The target is steroid Delta-isomerase from Chloroflexota.

Target sequence: MNESIARAWLGQLARAWKTQDADAMAELFTDDATDQTDPFKPPVRGKENLRQGFAWWMRDQRDIHITIGQVDVIGNRFYAEIDSSWTVVSSGEKIQERGLLVCDLEENKARTMREFWKTHKG

Starting binder: SRRAELERRAGQLSPEFWRLTFELQSLQDQIKAAGGADRRDLKAQAAEVRKQIKAVYDEHGRVKAQMAAL

Modelled complex:
């Protein structure tokens, strides 16, 4: 895997997020993939469970902005800096996130994703 | 207030959604190990948990929509 492949995967993730398409987002993952959103909790496991979790997470967002920063690749793993922001539909609150995604890709699909971020509420 | 009531309700639904999600993951693991009548019973339990997840998801959507309308 190289940086170009990692950036293509990240571009698809950002597009699925901005269009709030949980089906498209889930298809970026293998059938047995995991997503660990909190390092102190077990990961969500399996493409269908991931799809439901993405749908839950994205439903209350609008005005989604995503910037892909530094991307580093080691073997089949990439590390990507992500800045994002959105408005919470239910409250009007502005959210900003800065973080790191660590993904292991298998044939252009993520087998594992680990998320590390800080959230600011405006 | 109506907003505070809706916020309280939404706050209850999030941990329930994730609890049910992890319960479903546990049942899925048990189904892989089971056979015969045990596997059928576990699949019925998983189907019930999927229904509960959908119900929590739908209620959360209704609560968030009501909050947005305030």
């Amino acid at each position: 895997m190289n940086e170009s492949i990692a950036r293509a995967w990240l571009g698809q993730l950002a597009r699925a997020w901005k269009t709030q398409d949980a089906d498209a987002m889930a298809e970026l993952f293998t059938d047995d993939a995991t997503d660990q959103t909190d390092p102190f909790k077990p990961p969500v496991r399996g493409k269908e469970n991931l799809r439901q979790g993405f749908a839950w997470w994205m439903r209350d967002q609008r005005d989604i902005h995503i910037t892909i920063g530094q991307v580093d690749v080691i073997g089949n793993r990439f590390y990507a800096e992500i800045d994002s922001s959105w408005t919470v539909v239910s409250s009007g609150e502005k959210i900003q996130e800065r973080g790191l995604l660590v993904c292991d890709l298998e044939e252009n699909k993520a087998r594992t994703m680990r998320e590390f971020w800080k959230t600011h509420k405006g | 207030s109506r907003r505070a009531e809706l916020e309280r309700r939404a706050g209850q639904l999030s941990p329930e959604f994730w609890r049910l999600t992890f319960e479903l993951q546990s049942l899925q693991d048990q189904i892989k190990a089971a056979g015969g009548a045990d596997r059928r019973d576990l699949k019925a339990q998983a189907a019930e948990v999927r229904k509960q997840i959908k119900a929590v998801y739908d209620e959360h959507g209704r609560v968030k929509a009501q909050m947005a309308a305030l």

All structures and outcomes here are computed, not measured, with each effect drawn from comparing predicted interfaces.

Problem: What follows from putting methionine in place of the binder's Phe17 and histidine in place of its Ile53?

Solution: The pair is predicted to destabilize the complex greatly, and the starting design remains the parent sequence. Phe17, on the first helix, rests against the target's Gln52, Gly53 and Trp56, while Ile53, on the second, grazes Gln52. The variant has no reliable placement, and either substitution could be responsible.

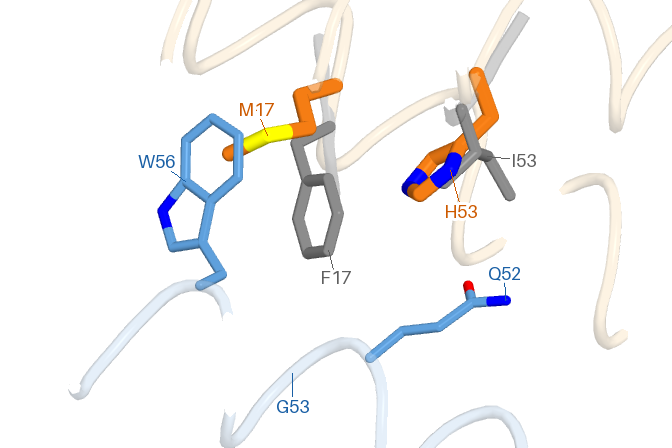
Met17 and His53 overlaid on the earlier pose near target Gln52, Gly53 and Trp56, with old side chains gray, new ones orange and target residues blue. In every panel, a dashed line is a polar contact in that particular model; the text counts only contacts that most of the models share.

Problem: How does the binder fare with glutamine in place of Ser14, phenylalanine in place of Trp18, alanine in place of Ile31 and tryptophan in place of Tyr57?

Solution: Predicted stability hardly moves, so the parent sequence stays. Gln14 and Phe18 both settle against the target's Trp56 and Trp57, but position 18 leaves Val44 and binder Phe17 leaves Gly53. The binder's new Trp57 keeps the tyrosine's contacts, and position 31 stays clear of the target. Gains and losses may cancel.

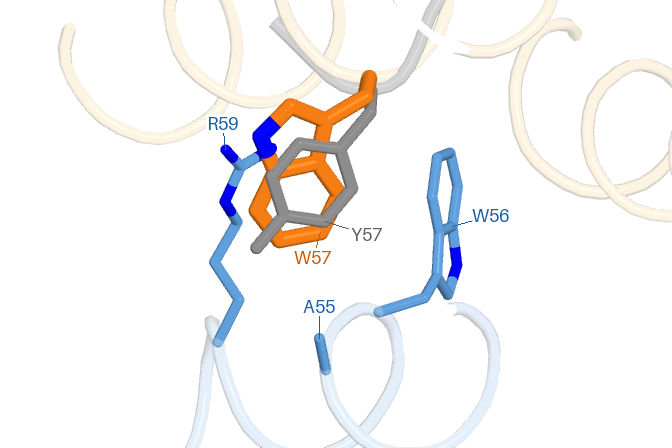
Tryptophan in place of Tyr57, beside target Ala55, Trp56 and Arg59.

Problem: What about asparagine in place of the binder's Ser14, with phenylalanine in place of Tyr57?

Solution: These are predicted to stabilize the complex, and the variant becomes the parent sequence. Serine only brushes the target's Trp56, whereas the longer asparagine hydrogen-bonds to it. Phe57 still lies against Ala55, Trp56 and Arg59, though its backbone hydrogen bond to Arg59 is absent in this model. The new bond may help, but neither substitution is tested alone.

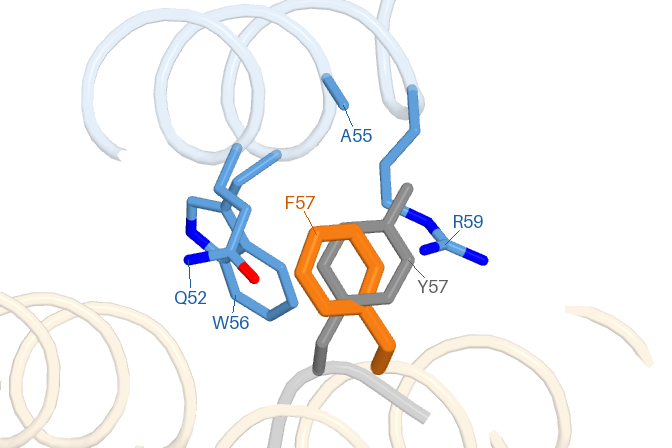
Phenylalanine in place of Tyr57, beside target Gln52, Ala55, Trp56 and Arg59.

Problem: What does asparagine do in place of the binder's His60, on the second helix?

Solution: It is predicted to stabilize the complex and is carried forward. Histidine touches the target's Trp56, Arg59 and Asp60 and hydrogen-bonds to Arg59; asparagine touches only Trp56. Meanwhile, binder Asn14 nestles against Trp56, and binder Lys64 gives up a hydrogen bond to Arg59 but escapes its like charge. The smaller side chain may let its neighbors settle better.

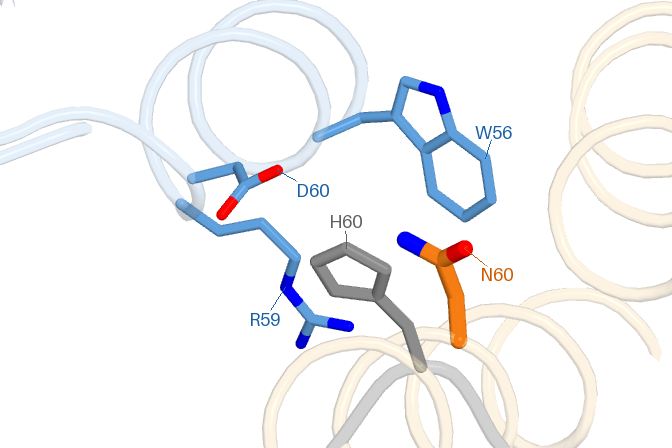
Asparagine in place of His60, beside target Trp56, Arg59 and Asp60.

Problem: What happens with aspartate in place of the binder's Leu13?

Solution: A large destabilization is predicted, and the substitution is dropped. Leucine only skims the target's Trp56, yet with aspartate no dependable binding arrangement emerges. That light contact explains little. Perhaps a charge is costly beside the ring, or aspartate, a poor helix former, unsettles the first helix.

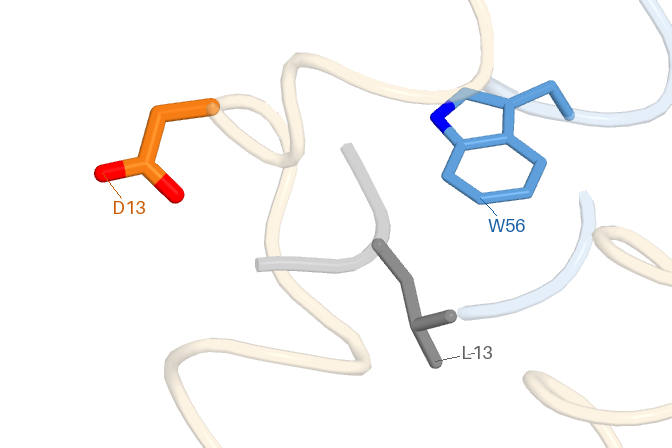
Asp13 overlaid on the earlier pose near target Trp56.

Problem: What comes of serine in place of the binder's Ala47 and leucine in place of Met67?

Solution: The complex is predicted to be about as stable as before, and neither is kept. Position 47 makes no lasting contact with either side chain, and leucine leans on the target's Ser90 as methionine does. Binder Trp18 gains a contact with target Trp57, to no evident benefit.

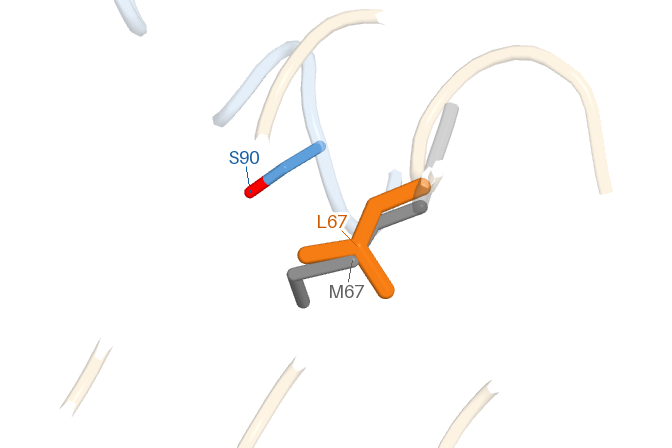
Leucine in place of Met67, beside target Ser90.

Problem: How does the binder respond to arginine in place of Gln25, leucine in place of Phe57 and of Gly61, and isoleucine in place of Ala68?

Solution: The set is predicted to destabilize the complex severely and is discarded. In the parent sequence, Gln25 lies along the target's Val44 and Arg45 and hydrogen-bonds to the backbone there. Phe57 covers Ala55, Trp56 and Arg59, Gly61 grazes Arg59, and Ala68 meets Val89. The variant cannot be placed with confidence. Repulsion between Arg25 and Arg45, a lost ring or added bulk could each contribute.

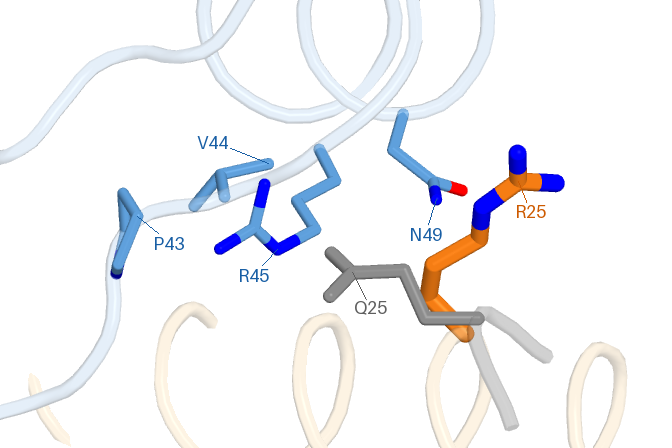
Arginine in place of Gln25, with target Pro43, Val44, Arg45 and Asn49.

Problem: What if the binder has histidine in place of Asn14, tryptophan in place of Phe22, valine in place of Ile53 and glutamate in place of Lys64?

Solution: Little net change in stability is predicted, so the parent sequence stands. His14 preserves the hydrogen bond to the target's Trp56, Trp22 shifts from Pro43 and Val44 toward Lys41, and Val53 rests on Gln52. Glu64 trades a salt bridge with Asp60 for one with Arg59, but sits near Asp60's like charge, which may offset any gain.

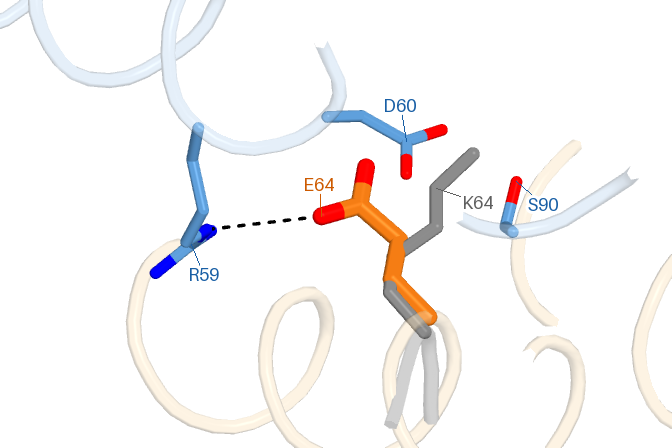
Glutamate in place of Lys64, beside target Arg59, Asp60 and Ser90.

Problem: What is the effect of lysine in place of the binder's Glu23, with leucine in place of Met67?

Solution: Predicted stability is essentially unchanged, and the pair is set aside. Position 23 has no persistent contact with the target, which probably explains why reversing its charge matters little. Leu67 again rests on the target's Ser90.

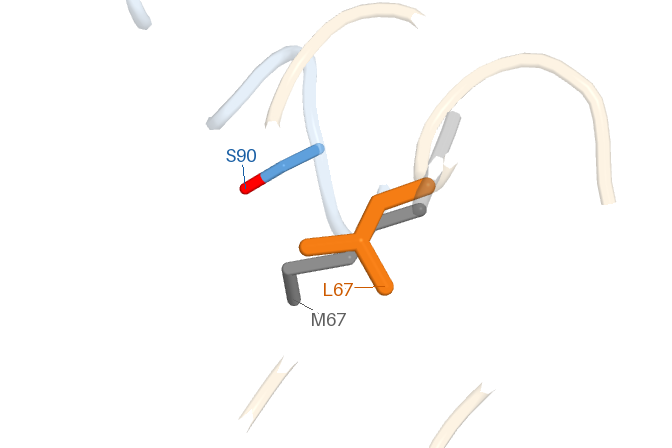
Leucine in place of Met67, next to target Ser90.

Problem: What does leucine in place of the binder's Met67 do alone?

Solution: It is predicted to be roughly neutral and is not adopted here. Either hydrophobic side chain seems adequate against the target's Ser90. Binder Arg3 loses its hydrogen bond to the Ser90 backbone, apparently at little cost.

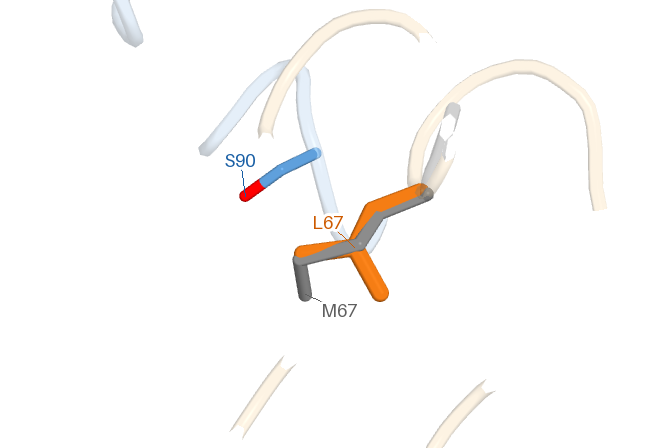
The lone substitution of leucine for Met67, with target Ser90.

Problem: How does the binder fare with arginine in place of Pro15, isoleucine in place of Thr21, glutamine in place of Asp29 and leucine in place of Met67?

Solution: Together they are predicted to stabilize the complex, and all four enter the parent sequence. The more hydrophobic Ile21 lies against the target's Gln52, whereas threonine meets Asn49. Gln29 gives up aspartate's salt bridge and only brushes Arg45. Position 15 makes no lasting contact, though removing proline may steady the helix. Leu67 is neutral alone, so the gain probably involves the other three, whose shares are unknown.

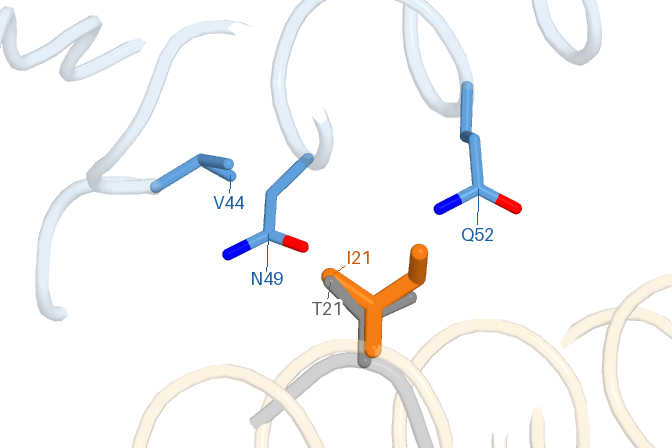
Isoleucine in place of Thr21, with target Val44, Asn49 and Gln52.

Problem: What follows from histidine in place of the binder's Arg3?

Solution: The prediction shows no real change in stability, and arginine stays. Near the start of the first helix, Arg3 now only grazes the target's Ser90, so little seems lost when histidine fails to reach it.

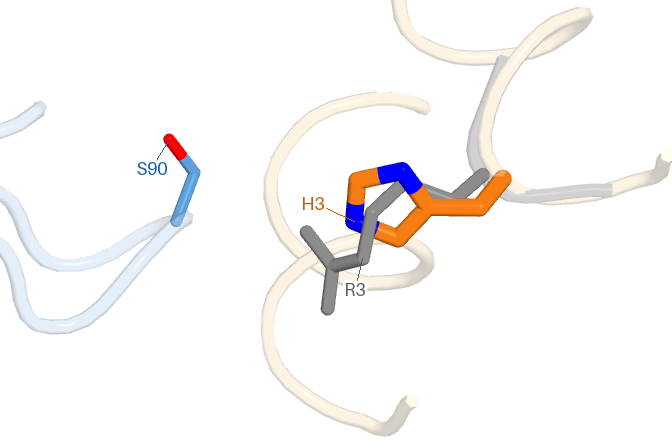
Histidine in place of Arg3, with target Ser90.

Problem: What about tyrosine in place of the binder's Leu13?

Solution: Stability is predicted to hold about level, and leucine is retained. Tyrosine skims the target's Trp56 just as lightly. Unlike aspartate, it is uncharged and offers a broad nonpolar surface, which may be why it is tolerated.

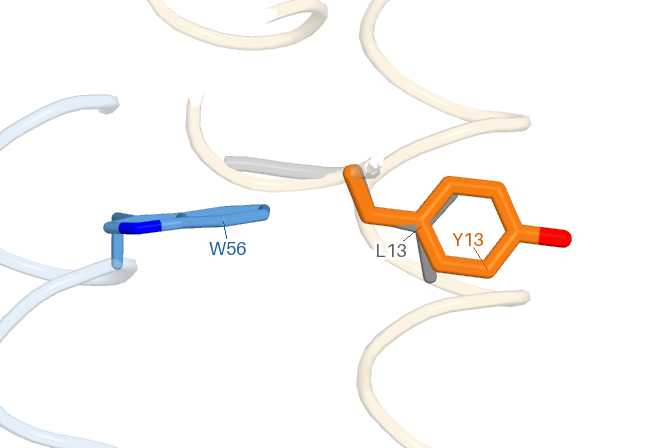
Tyrosine in place of Leu13, near target Trp56.

Problem: What happens with tyrosine in place of the binder's Asn14 and valine in place of Phe17?

Solution: This step is predicted to destabilize the complex sharply and is not kept. Tyr14 touches the target's Trp56 but lacks asparagine's hydrogen bond. The short Val17 also touches Trp56, but no longer reaches Gln52 or Gly53. Both variants lacking Phe17 fare badly, suggesting that its ring matters, although each carries a second substitution.

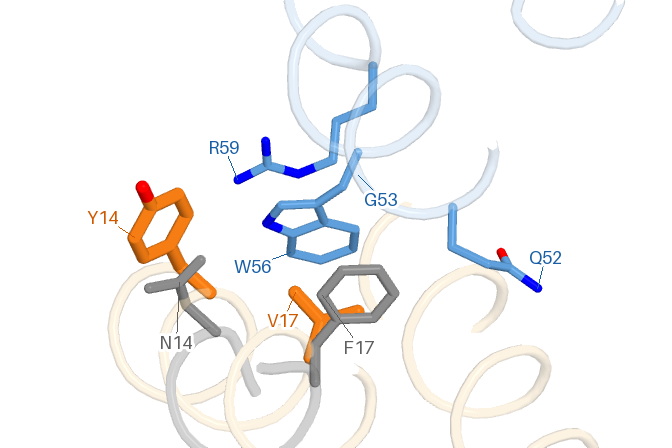
Tyr14 and Val17 in place of Asn14 and Phe17, with target Gln52, Gly53, Trp56 and Arg59.

Problem: What does phenylalanine do in place of the binder's Ile53?

Solution: It is predicted to destabilize the complex greatly, so isoleucine stays. The light contact with the target's Gln52 disappears, binder Ile21 moves from Gln52 to Val44, and binder Trp18 leaves Gly53. A ring here may crowd the first helix out of position, consistent with the earlier variants in which valine is tolerated and histidine fares badly.

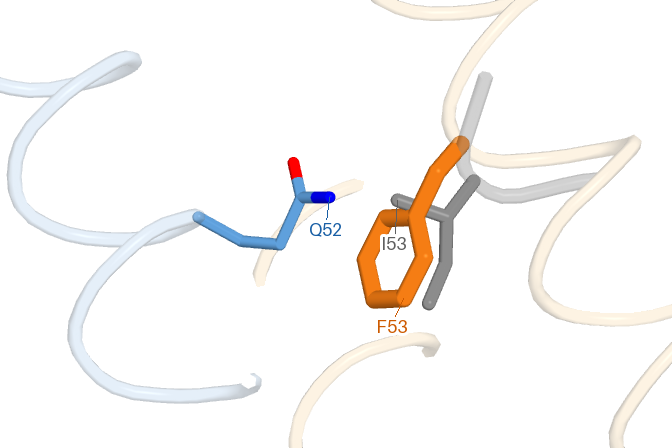
Phenylalanine in place of Ile53, near target Gln52.

Problem: What comes of isoleucine in place of the binder's Leu13 and threonine in place of Arg50?

Solution: The pair is predicted to destabilize the complex and is dropped. Ile13 sits more fully against the target's Trp56, but the short, neutral Thr50 loses arginine's salt bridge with Glu48, and binder Gln28 loses its hydrogen bond to the same residue. Releasing Glu48 is a plausible cause, though Ile13 may contribute.

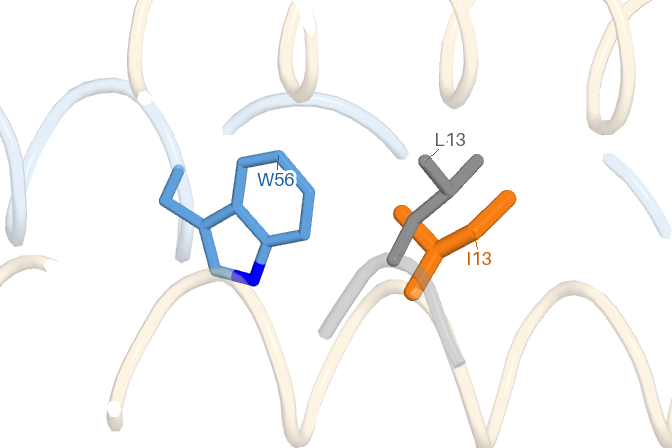
Isoleucine in place of Leu13, beside target Trp56.

The best design overall is the last parent sequence, which carries Asn14, Arg15, Ile21, Gln29, Phe57, Asn60 and Leu67. It is predicted to form a far more stable complex than the starting binder, with a confidently modelled interface.

Final binder: SRRAELERRAGQLNREFWRLIFELQSLQQQIKAAGGADRRDLKAQAAEVRKQIKAVFDENGRVKAQLAAL

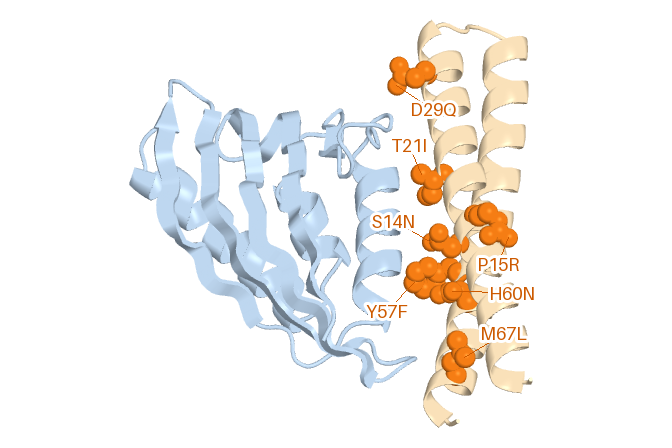
The final complex, with the target pale blue, the binder pale orange and side chains that differ from the start as orange spheres.

The predictions favor a binder that surrounds the target's Trp56 and the helix carrying it. That means aromatic rings at binder positions 17, 18 and 57, hydrophobic side chains at 21 and 56, a hydrogen-bonding residue at 14, and asparagine over histidine at 60. Around this core, the favored design sets Phe22 and Gln25 against the target's loop from Pro43 to Arg45, Gln28 against Glu48 and Asn49, and the positive Arg50 and Lys64 opposite Glu48 and Asp60. Binder positions 3, 23, 47 and 67 tolerate the substitutions tried.

The clearest things to avoid, by these predictions, are aspartate at binder position 13 and phenylalanine at 53, even though the original residues there hardly touch the target. Replacing Phe17 or Arg50 also looks risky, on evidence from combined substitutions only.